Designing a minibinder for limonene-1,2-epoxide hydrolase

The target is limonene-1,2-epoxide hydrolase from Methylocystis bryophila.

Target sequence: MLDKYSAYVGAEPYFTLVRQALGELVDGEHFFDVVAGDISYEVRYDLGWPLVVRGRAELMNQFQGYVGSIRLRSADGLIVNKADNGRVVVIEYDVHGTILATGASYENRFCSIIELENRKIARWRDYMDSHAAWTALTAKKN

Starting binder sequence: PFIPSGVQALLSDDPVVETGDPYKDMLRRAVREAKDVTDAKAAASGDDSEAARLENFLLALRIIREKQRAYREAQ

The two are predicted to dock like this:
């Protein structure tokens, strides 16, 4: 769709799913347009370390690395719960992707806690299935 | 949609580049070691049953947790 984000197309199913989840609560066409410049993005529970990303520019850099390793075929299973008059949005969703180096499937499930300020994503905290991440790492080549 | 960055780094064939954050770099090395150890164990046994895969995942977690503990003690 937009050329300025074409390098990130491998994660587009996720970007579309988040835009669907947030709807009229945010201003912007694309995921990166609805992210605050000073976003705090945290993966809190993972296999051996948290990832903490400060700022939209660094988040885009992390997604550049992501799409170099994984291509998402789809994202689905969206469940949206809103709290604090829409300031806090909790989403659950599944991803279905391909590991580019091996051709193996990446299947994972997420719960994300999203805090909105000034109609942008200000804070994002992720939880995911660590066994799914390890399964992706140890999958045999196709 | 992220996976742990140490795991993500190992999914690519790109050379590992240290981030400059000593804790993150230690964890990336720990995940690489855990994968190498468990791959060698799987290859040696030839056993790819569900039970063997679970044992290897638990071994990987132990390796990573031990590296974390050692790092904290060295601080």
């Amino acid at each position: 769709m937009l050329d300025k984000y074409s390098a990130y197309v491998g994660a587009e199913p996720y970007f579309t799913l988040v835009r669907q989840a947030l709807g009229e609560l945010v201003d912007g066409e694309h995921f990166f347009d609805v992210v605050a410049g000073d976003i705090s993005y945290e993966v809190r529970y993972d296999l051996g370390w948290p990832l903490v990303v400060r700022g939209r520019a660094e988040l885009m850099n992390q997604f550049q690395g992501y799409v170099g390793s994984i291509r998402l075929r789809s994202a689905d299973g969206l469940i949206v719960n809103k709290a604090d008059n829409g300031r806090v949005v909790v989403i659950e969703y599944d991803v279905h992707g391909t590991i580019l180096a091996t051709g193996a499937s990446y299947e994972n499930r997420f719960c994300s806690i999203i805090e909105l300020e000034n109609r942008k994503i200000a804070r994002w905290r992720d939880y995911m299935d660590s066994h799914a991440a390890w399964t992706a790492l140890t999958a045999k080549k196709n | 949609p992220f996976i742990p960055s140490g795991v993500q780094a190992l999914l690519s064939d790109d050379p590992v580049v240290e981030t400059g954050d000593p804790y993150k770099d230690m964890l990336r090395r720990a995940v690489r070691e855990a994968k190498d150890v468990t791959d060698a164990k799987a290859a040696a046994s030839g056993d790819d049953s569900e039970a063997a895969r679970l044992e290897n995942f638990l071994l990987a977690l132990r390796i990573i947790r031990e590296k974390q503990r050692a790092y904290r003690e060295a601080q």

Every structure here is modelled, and every verdict on binding is a prediction drawn from that model, not a measurement.

What happens when the binder's N-terminus takes P1A, I3P and S5I? Predicted affinity is about the same. Ala1 trades backbone hydrogen bonds with the target's Tyr66 and Tyr106 for bonds with Tyr41 and Asp126. Pro3 loses the target's Tyr106 and Ala133, while Ile5 reaches its Leu51. Gains and losses may cancel as the pose shifts, and the starting design remains the incumbent.

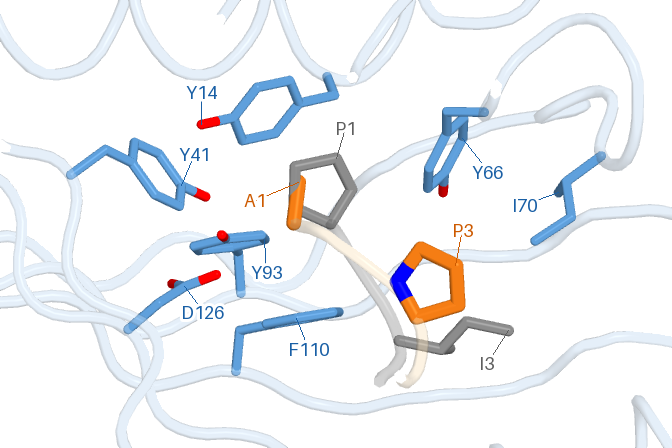
P1A and I3P with target Tyr14, Tyr41, Tyr66 and Asp126, showing old side chains in gray, new ones in orange and target residues in blue. Here and below, any dashes link polar atoms that lie close in one sampled model; the description keeps to bonds found in a majority of the models.

What does P1F do alone? It scores level with the incumbent and is not kept. Phe1 sits among the same target aromatics as proline, Tyr14, Phe63 and Tyr66, and extends to Leu72. Its neighbor Phe2, however, loses the target's Val43 and Leu51, perhaps offsetting the extra packing.

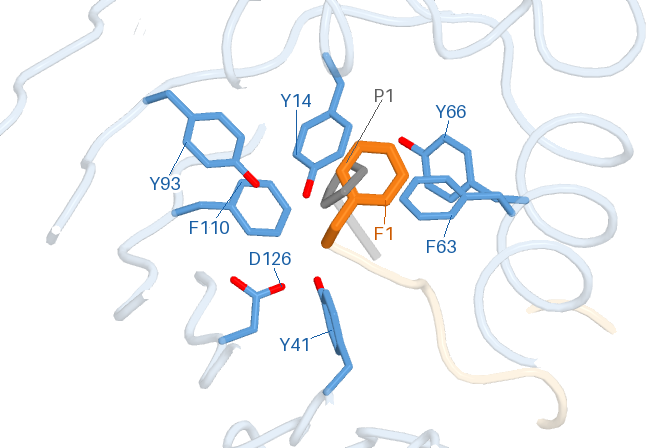
P1F with target Tyr14, Phe63 and Tyr66.

And if P1F comes with F2L, S5E and V16I? Predicted affinity is higher, and this mutant becomes the incumbent. Phe1 reaches the target's Leu72 and Val95. Leu2 covers less surface than phenylalanine did, but its backbone hydrogen-bonds to target Tyr41 and Tyr45. Binder Glu5 and Ile16 make no lasting contact, so the smaller Leu2 may be letting Phe1 settle, though no mutant isolates that effect.

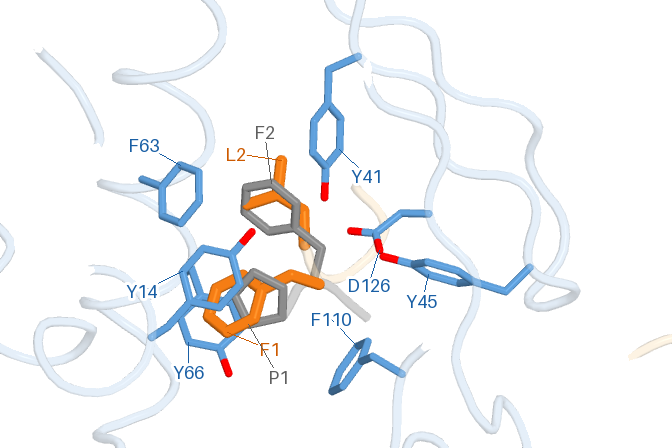
P1F and F2L with target Tyr41, Tyr45, Phe63 and Asp126.

How do F1V, I3M and P4L fare together? Predicted binding is essentially unchanged, so the incumbent stays. Val1 falls short of the target's Leu72 and Val95, but Met3 spreads toward its Ile70, Tyr106 and Leu137, and Leu4 meets its Leu47 and Trp49. Hydrophobic contact seems simply to be redistributed.

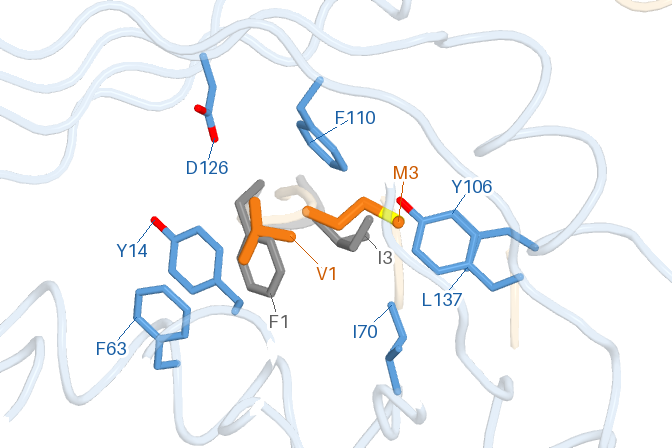
F1V and I3M with target Tyr14, Phe63, Ile70 and Tyr106.

What should we expect from L2Y, V7M and F57I? This mutant scores below the incumbent. Tyr2 hydrogen-bonds to the target's Gln62 but gives up the backbone bonds to Tyr41 and Tyr45. In the binder's third helix, Ile57 loses the contact that the aromatic ring made with target Ser130. Either loss could matter.

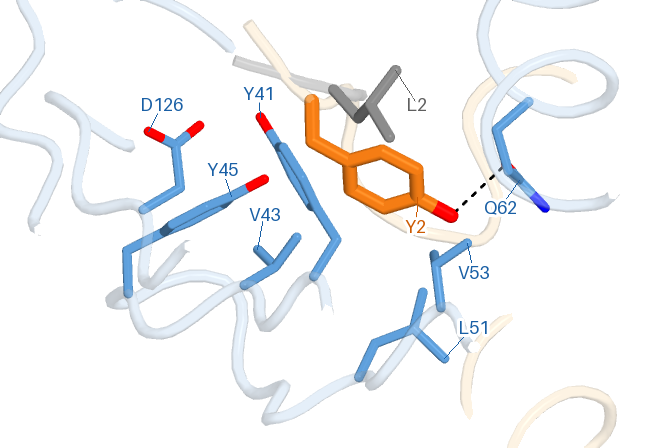
L2Y with target Tyr41, Tyr45, Leu51 and Gln62.

What about A34Y, in the binder's second helix? It is predicted to diminish binding sharply. Ala34 only grazes the target's Trp134, and tyrosine finds no stable partner on the target. The contacts do not explain so large a drop; perhaps the ring has no room.

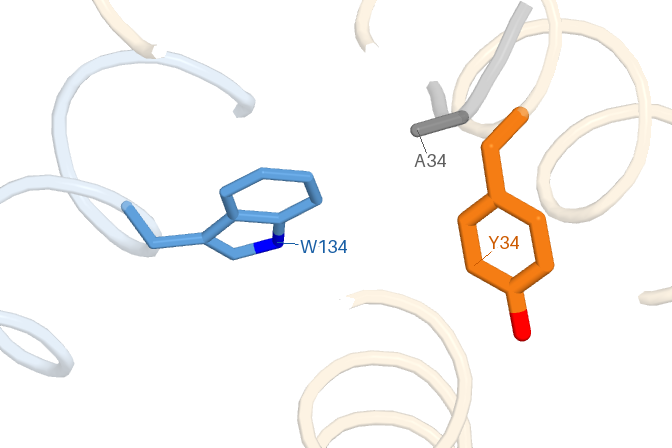
A34Y with target Trp134.

Where do F1Y, L2R, A34F and L61Y lead? Predicted affinity is far lower, and the binder cannot be placed reliably, leaving no new contacts to read. A hydroxyl and a charge at the hydrophobic N-terminus are suspects, as is bulk at binder position 34.

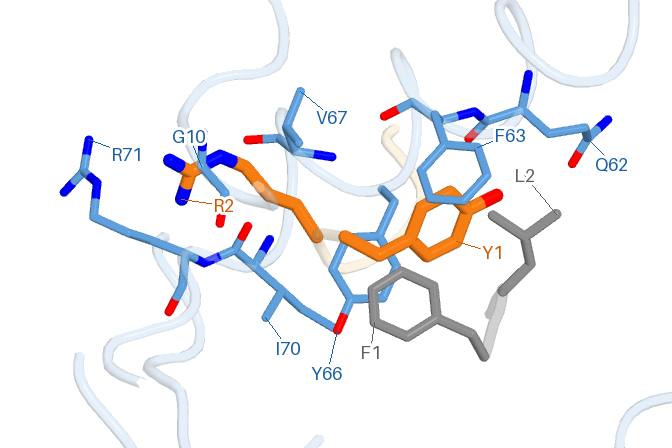
F1Y and L2R overlaid on the incumbent's pose, with target Gln62, Phe63 and Tyr66.

How does F1Y do alongside Q8E, Y23K and K35R? The set is expected to hurt badly, and the pose is again uncertain. Binder Gln8 and Tyr23 only skim the target, and K35R preserves charge. Suspicion therefore falls on bringing a hydroxyl into Phe1's hydrophobic pocket, although that mutation is not isolated.

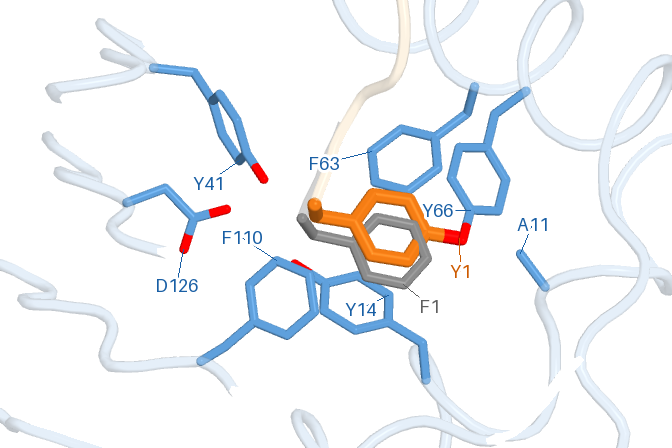
F1Y with target Tyr14, Phe63 and Phe110.

What follows from F1Y, L2E, T38M and A60L? The mutant scores far below the incumbent, with no trustworthy pose. Glutamate may be ill suited to Leu2's place beside target Phe63, and Leu60 may crowd target Trp134, but both ideas are conjecture.

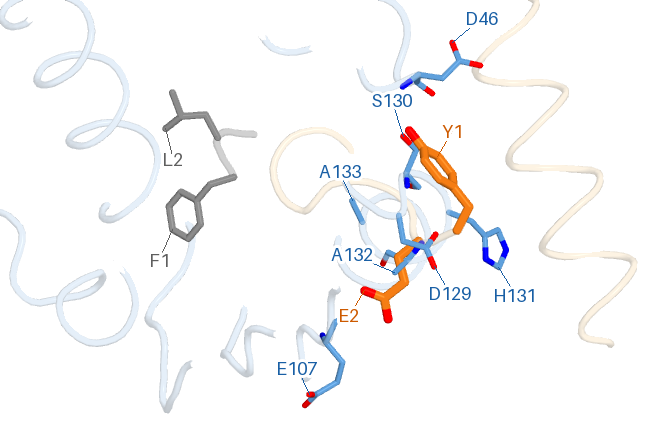
F1Y and L2E overlaid on the incumbent's pose, with target Asp129, Ser130 and His131.

What does G6V do in the binder's first helix? It is predicted to boost binding greatly, and it is carried forward. Glycine makes no steady contact, whereas valine rests against the target's Leu47. The pose also shifts: Phe1 leaves target Tyr14, Leu72 and Val95 for Tyr41, Leu59 and Gln62. This lone mutation earns the credit, probably through both the new hydrophobic contact and the reseating of the N-terminus.

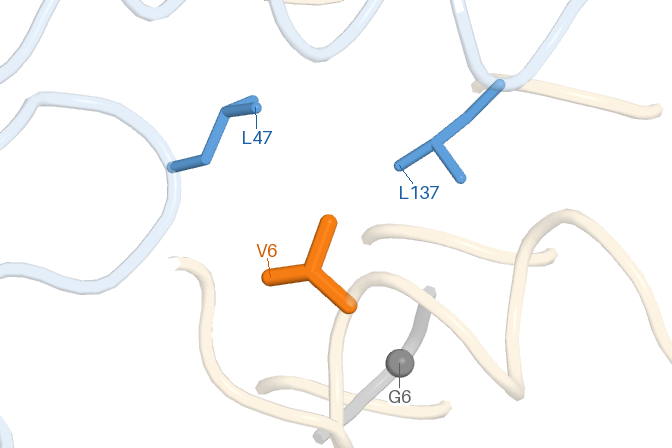
G6V with target Leu47 and Leu137.

How does the new incumbent respond to F1V, V7I, L54Y and L61R? Predicted affinity is lower, even though Arg61 forms a salt bridge with target Asp46. Val1 moves back toward the target's Tyr14, and Leu2 abandons its seat on target Tyr106, Met128 and Ala133. The arrangement that came with Val6 appears to be undone.

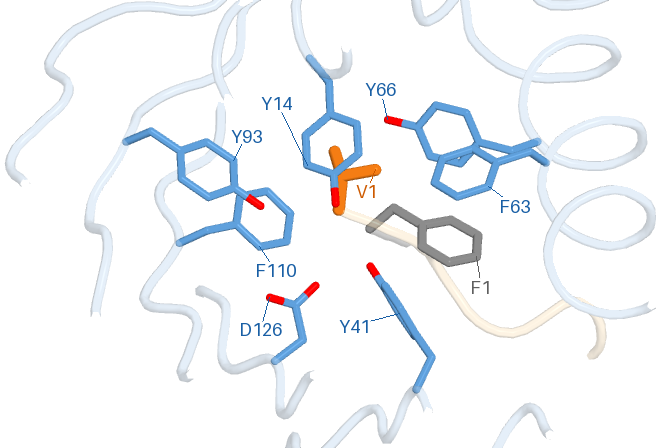
F1V with target Tyr14, Phe63 and Phe110.

What comes of K24F, L27V, V31A and A60R, in the binder's second and third helices? They are expected to hurt considerably. Phe24 and Val27 both touch the target's Pro50, but Lys24's salt bridge to target Glu58 is gone, as is Phe1's backbone bond to target Tyr41. The new nonpolar contacts probably cannot repay these losses.

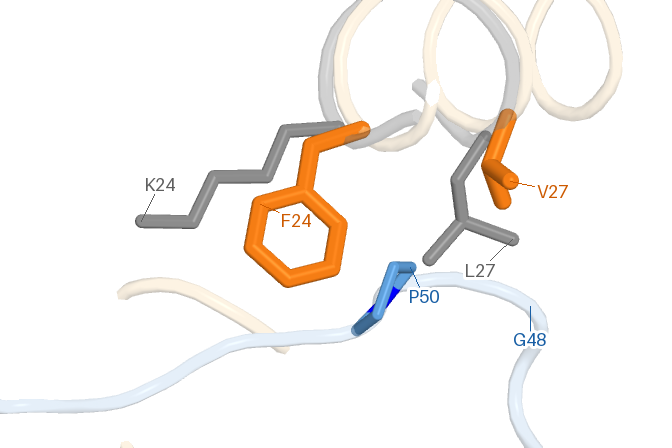
K24F and L27V with target Gly48 and Pro50, the incumbent overlaid on the mutant's pose.

Which way do L11H, K24Y, L54N and Q68F move the prediction? The mutant scores below the incumbent. Tyr24 offers target Glu58 a hydrogen bond in place of a salt bridge, His11 loses target Ile99, and Phe68 cannot keep glutamine's bond to the backbone of target Trp49. New hydrogen bonds from His11 and Asn54 apparently do not compensate.

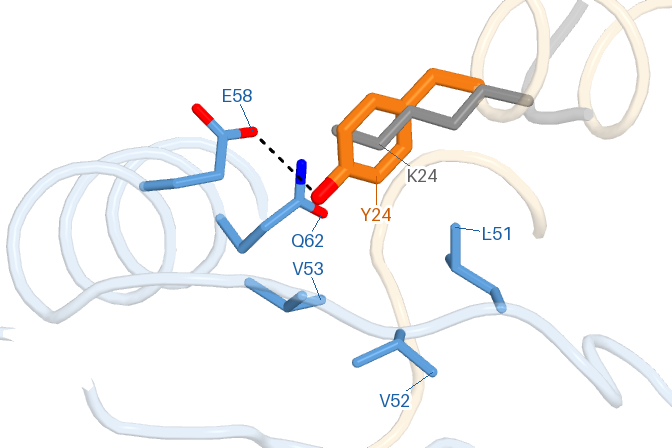
K24Y with target Leu51, Glu58 and Gln62.

And F1T, E5D, L61K and I64L? Predicted affinity is much lower. Thr1 slips toward the target's Tyr14, and Leu2 again leaves target Tyr106, Met128 and Ala133, while Lys61 pairs with target Asp46. The resemblance to the mutant carrying F1V and L61R suggests that Phe1's ring helps hold the current pose, though both mutants also add a charge at position 61.

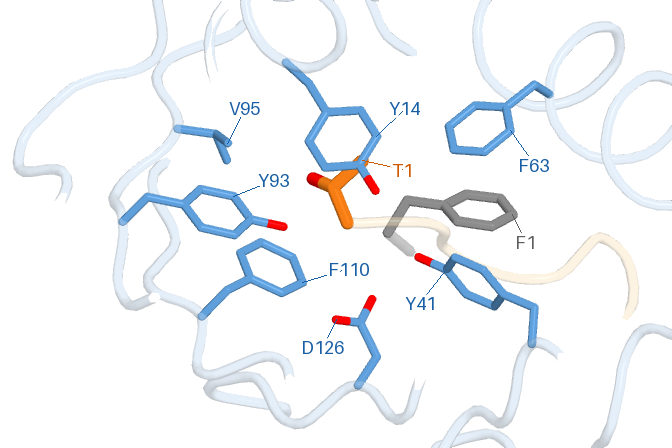
F1T with target Tyr14, Tyr93 and Phe110.

What is the effect of F1Y, I3M, A34W and R65Y? They are predicted to diminish binding severely, and no dependable pose emerges. Binder Ala34 now lies against target Trp134, where another tryptophan might not fit. Tyr1 is also present, so the blame cannot be assigned.

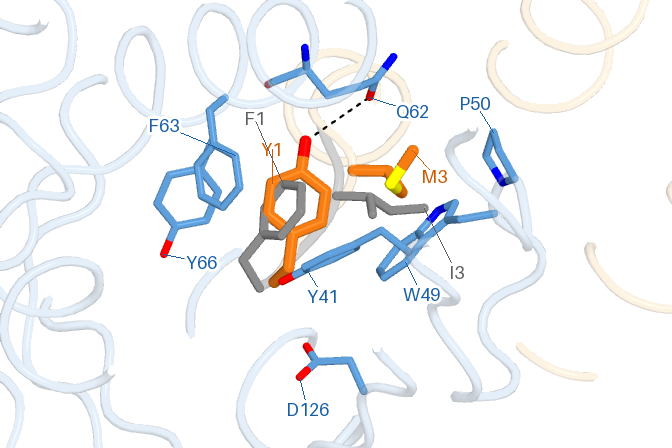
F1Y and I3M with target Tyr41, Trp49, Phe63 and Tyr66.

How do P4F, V6L and K24E compare with the incumbent? They score far below it. In a shifted pose, Phe4 takes over the target patch around Tyr106 and Leu137, seemingly displacing Leu2. Leu6 loses target Leu47, and Glu24 cannot pair with the like-charged target Glu58. One residue's broad new contact can come at its neighbors' expense.

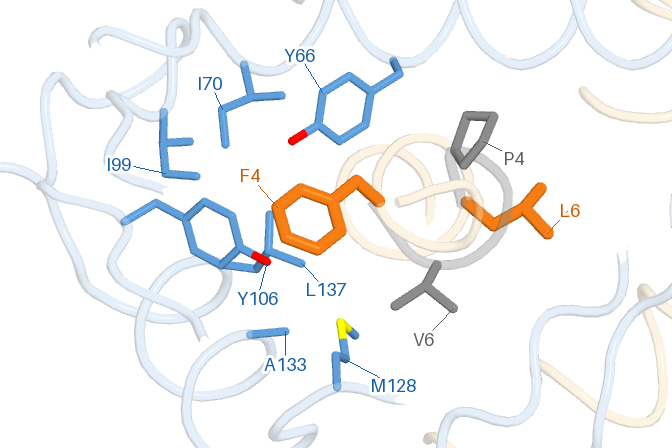
P4F and V6L with target Tyr106, Met128 and Leu137.

What happens with V7A, Y23E and D39E? They are expected to help, and all three enter the incumbent. Ala7 still touches target Leu137, and Glu39 has no steady partner. Glu23 gives up tyrosine's hydrogen bonds to the backbone of target Gly48 and Trp49, while binder Asp21 ends up near the like charge of target Glu58. These contacts do not account for the gain.

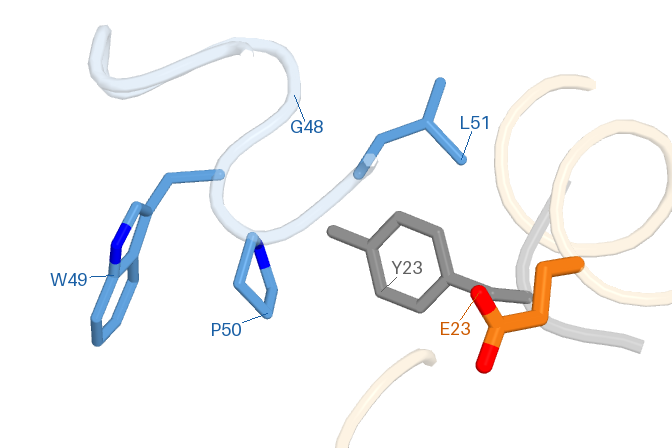
Y23E with target Gly48, Trp49, Pro50 and Leu51.

What do F1V, P4M and R65I bring? Predicted affinity is far lower, and the pose is too uncertain to interpret. The mutations remove Phe1's ring, Pro4's backbone constraint and the Arg65 side chain that hydrogen-bonds to the backbone of target Trp49. Any of these might contribute.

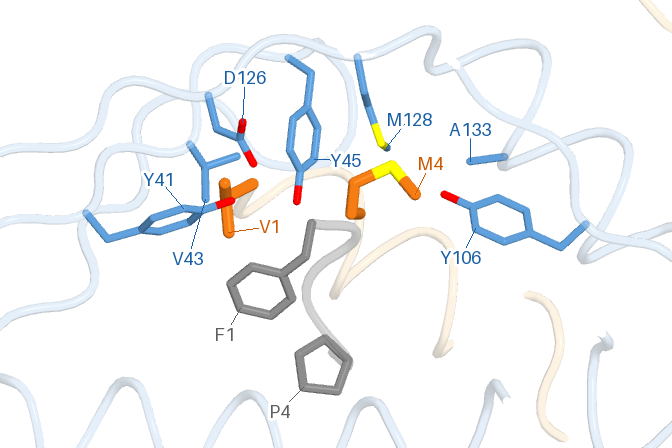
F1V and P4M overlaid on the incumbent's pose, with target Tyr41, Tyr45 and Tyr106.

How does the binder fare with I3D, P4W, K24N and T38I? It scores far below the incumbent. Trp4 spreads over the target's Ile70, Ile99 and Tyr106, but the pose shifts, with Leu2 losing target Tyr106 and Phe1 its bond to target Tyr41. Asp3 moves from the target's Val43 and Tyr45 to Trp49, and Asn24 makes no salt bridge. As with Phe4, a large ring seems to compete with Leu2.

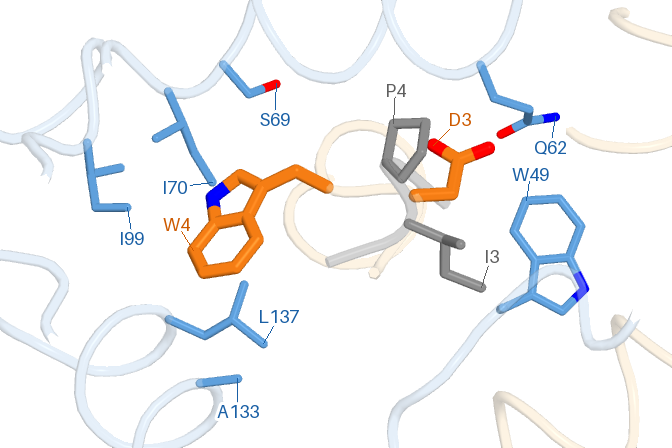
P4W and I3D with target Trp49, Ile70, Ile99 and Leu137.

The best design overall carries P1F, F2L, S5E, G6V, V7A, V16I, Y23E and D39E, and its predicted affinity is far higher than that of the starting binder.

Final binder sequence: FLIPEVAQALLSDDPIVETGDPEKDMLRRAVREAKDVTEAKAAASGDDSEAARLENFLLALRIIREKQRAYREAQ

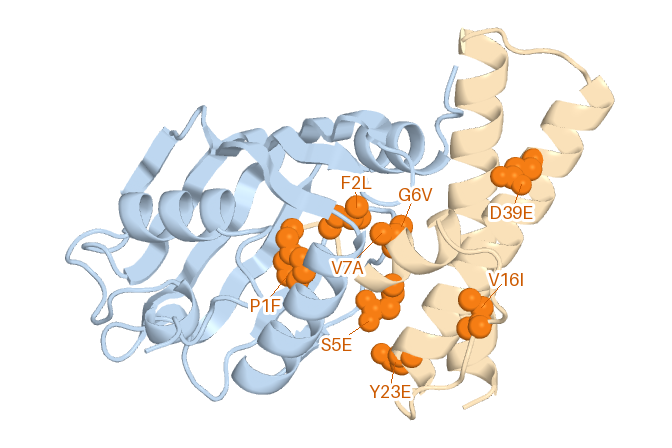
The whole final complex, with the target in pale blue, the binder in pale orange and side chains that differ from the start as orange spheres.

So what does this target want from a binder? The predictions favor a hydrophobic N-terminus whose backbone hydrogen-bonds to the target's Tyr41, Tyr45 and Asp126. Phenylalanine suits position 1, against target Phe63 and Tyr66, and leucine suits position 2, against target Tyr106 and Met128. Valine at position 6, beside target Leu47, is the one gain traced to a single mutation. Farther along, the binder's nonpolar Leu10, Leu11, Phe57 and Ala60 cover the target helix bearing Trp134 and Leu137, while Lys24 supplies a positive charge for target Glu58.

The predictions disfavor an aromatic residue at binder position 34. On the weaker evidence of combined mutations, they also disfavor tyrosine at position 1, charge at position 2, loss of Lys24 and, once Val6 is present, a small residue at position 1 or a bulky one at position 4. They give little reason to add a salt bridge or a large ring if the N-terminus loses its seat in exchange.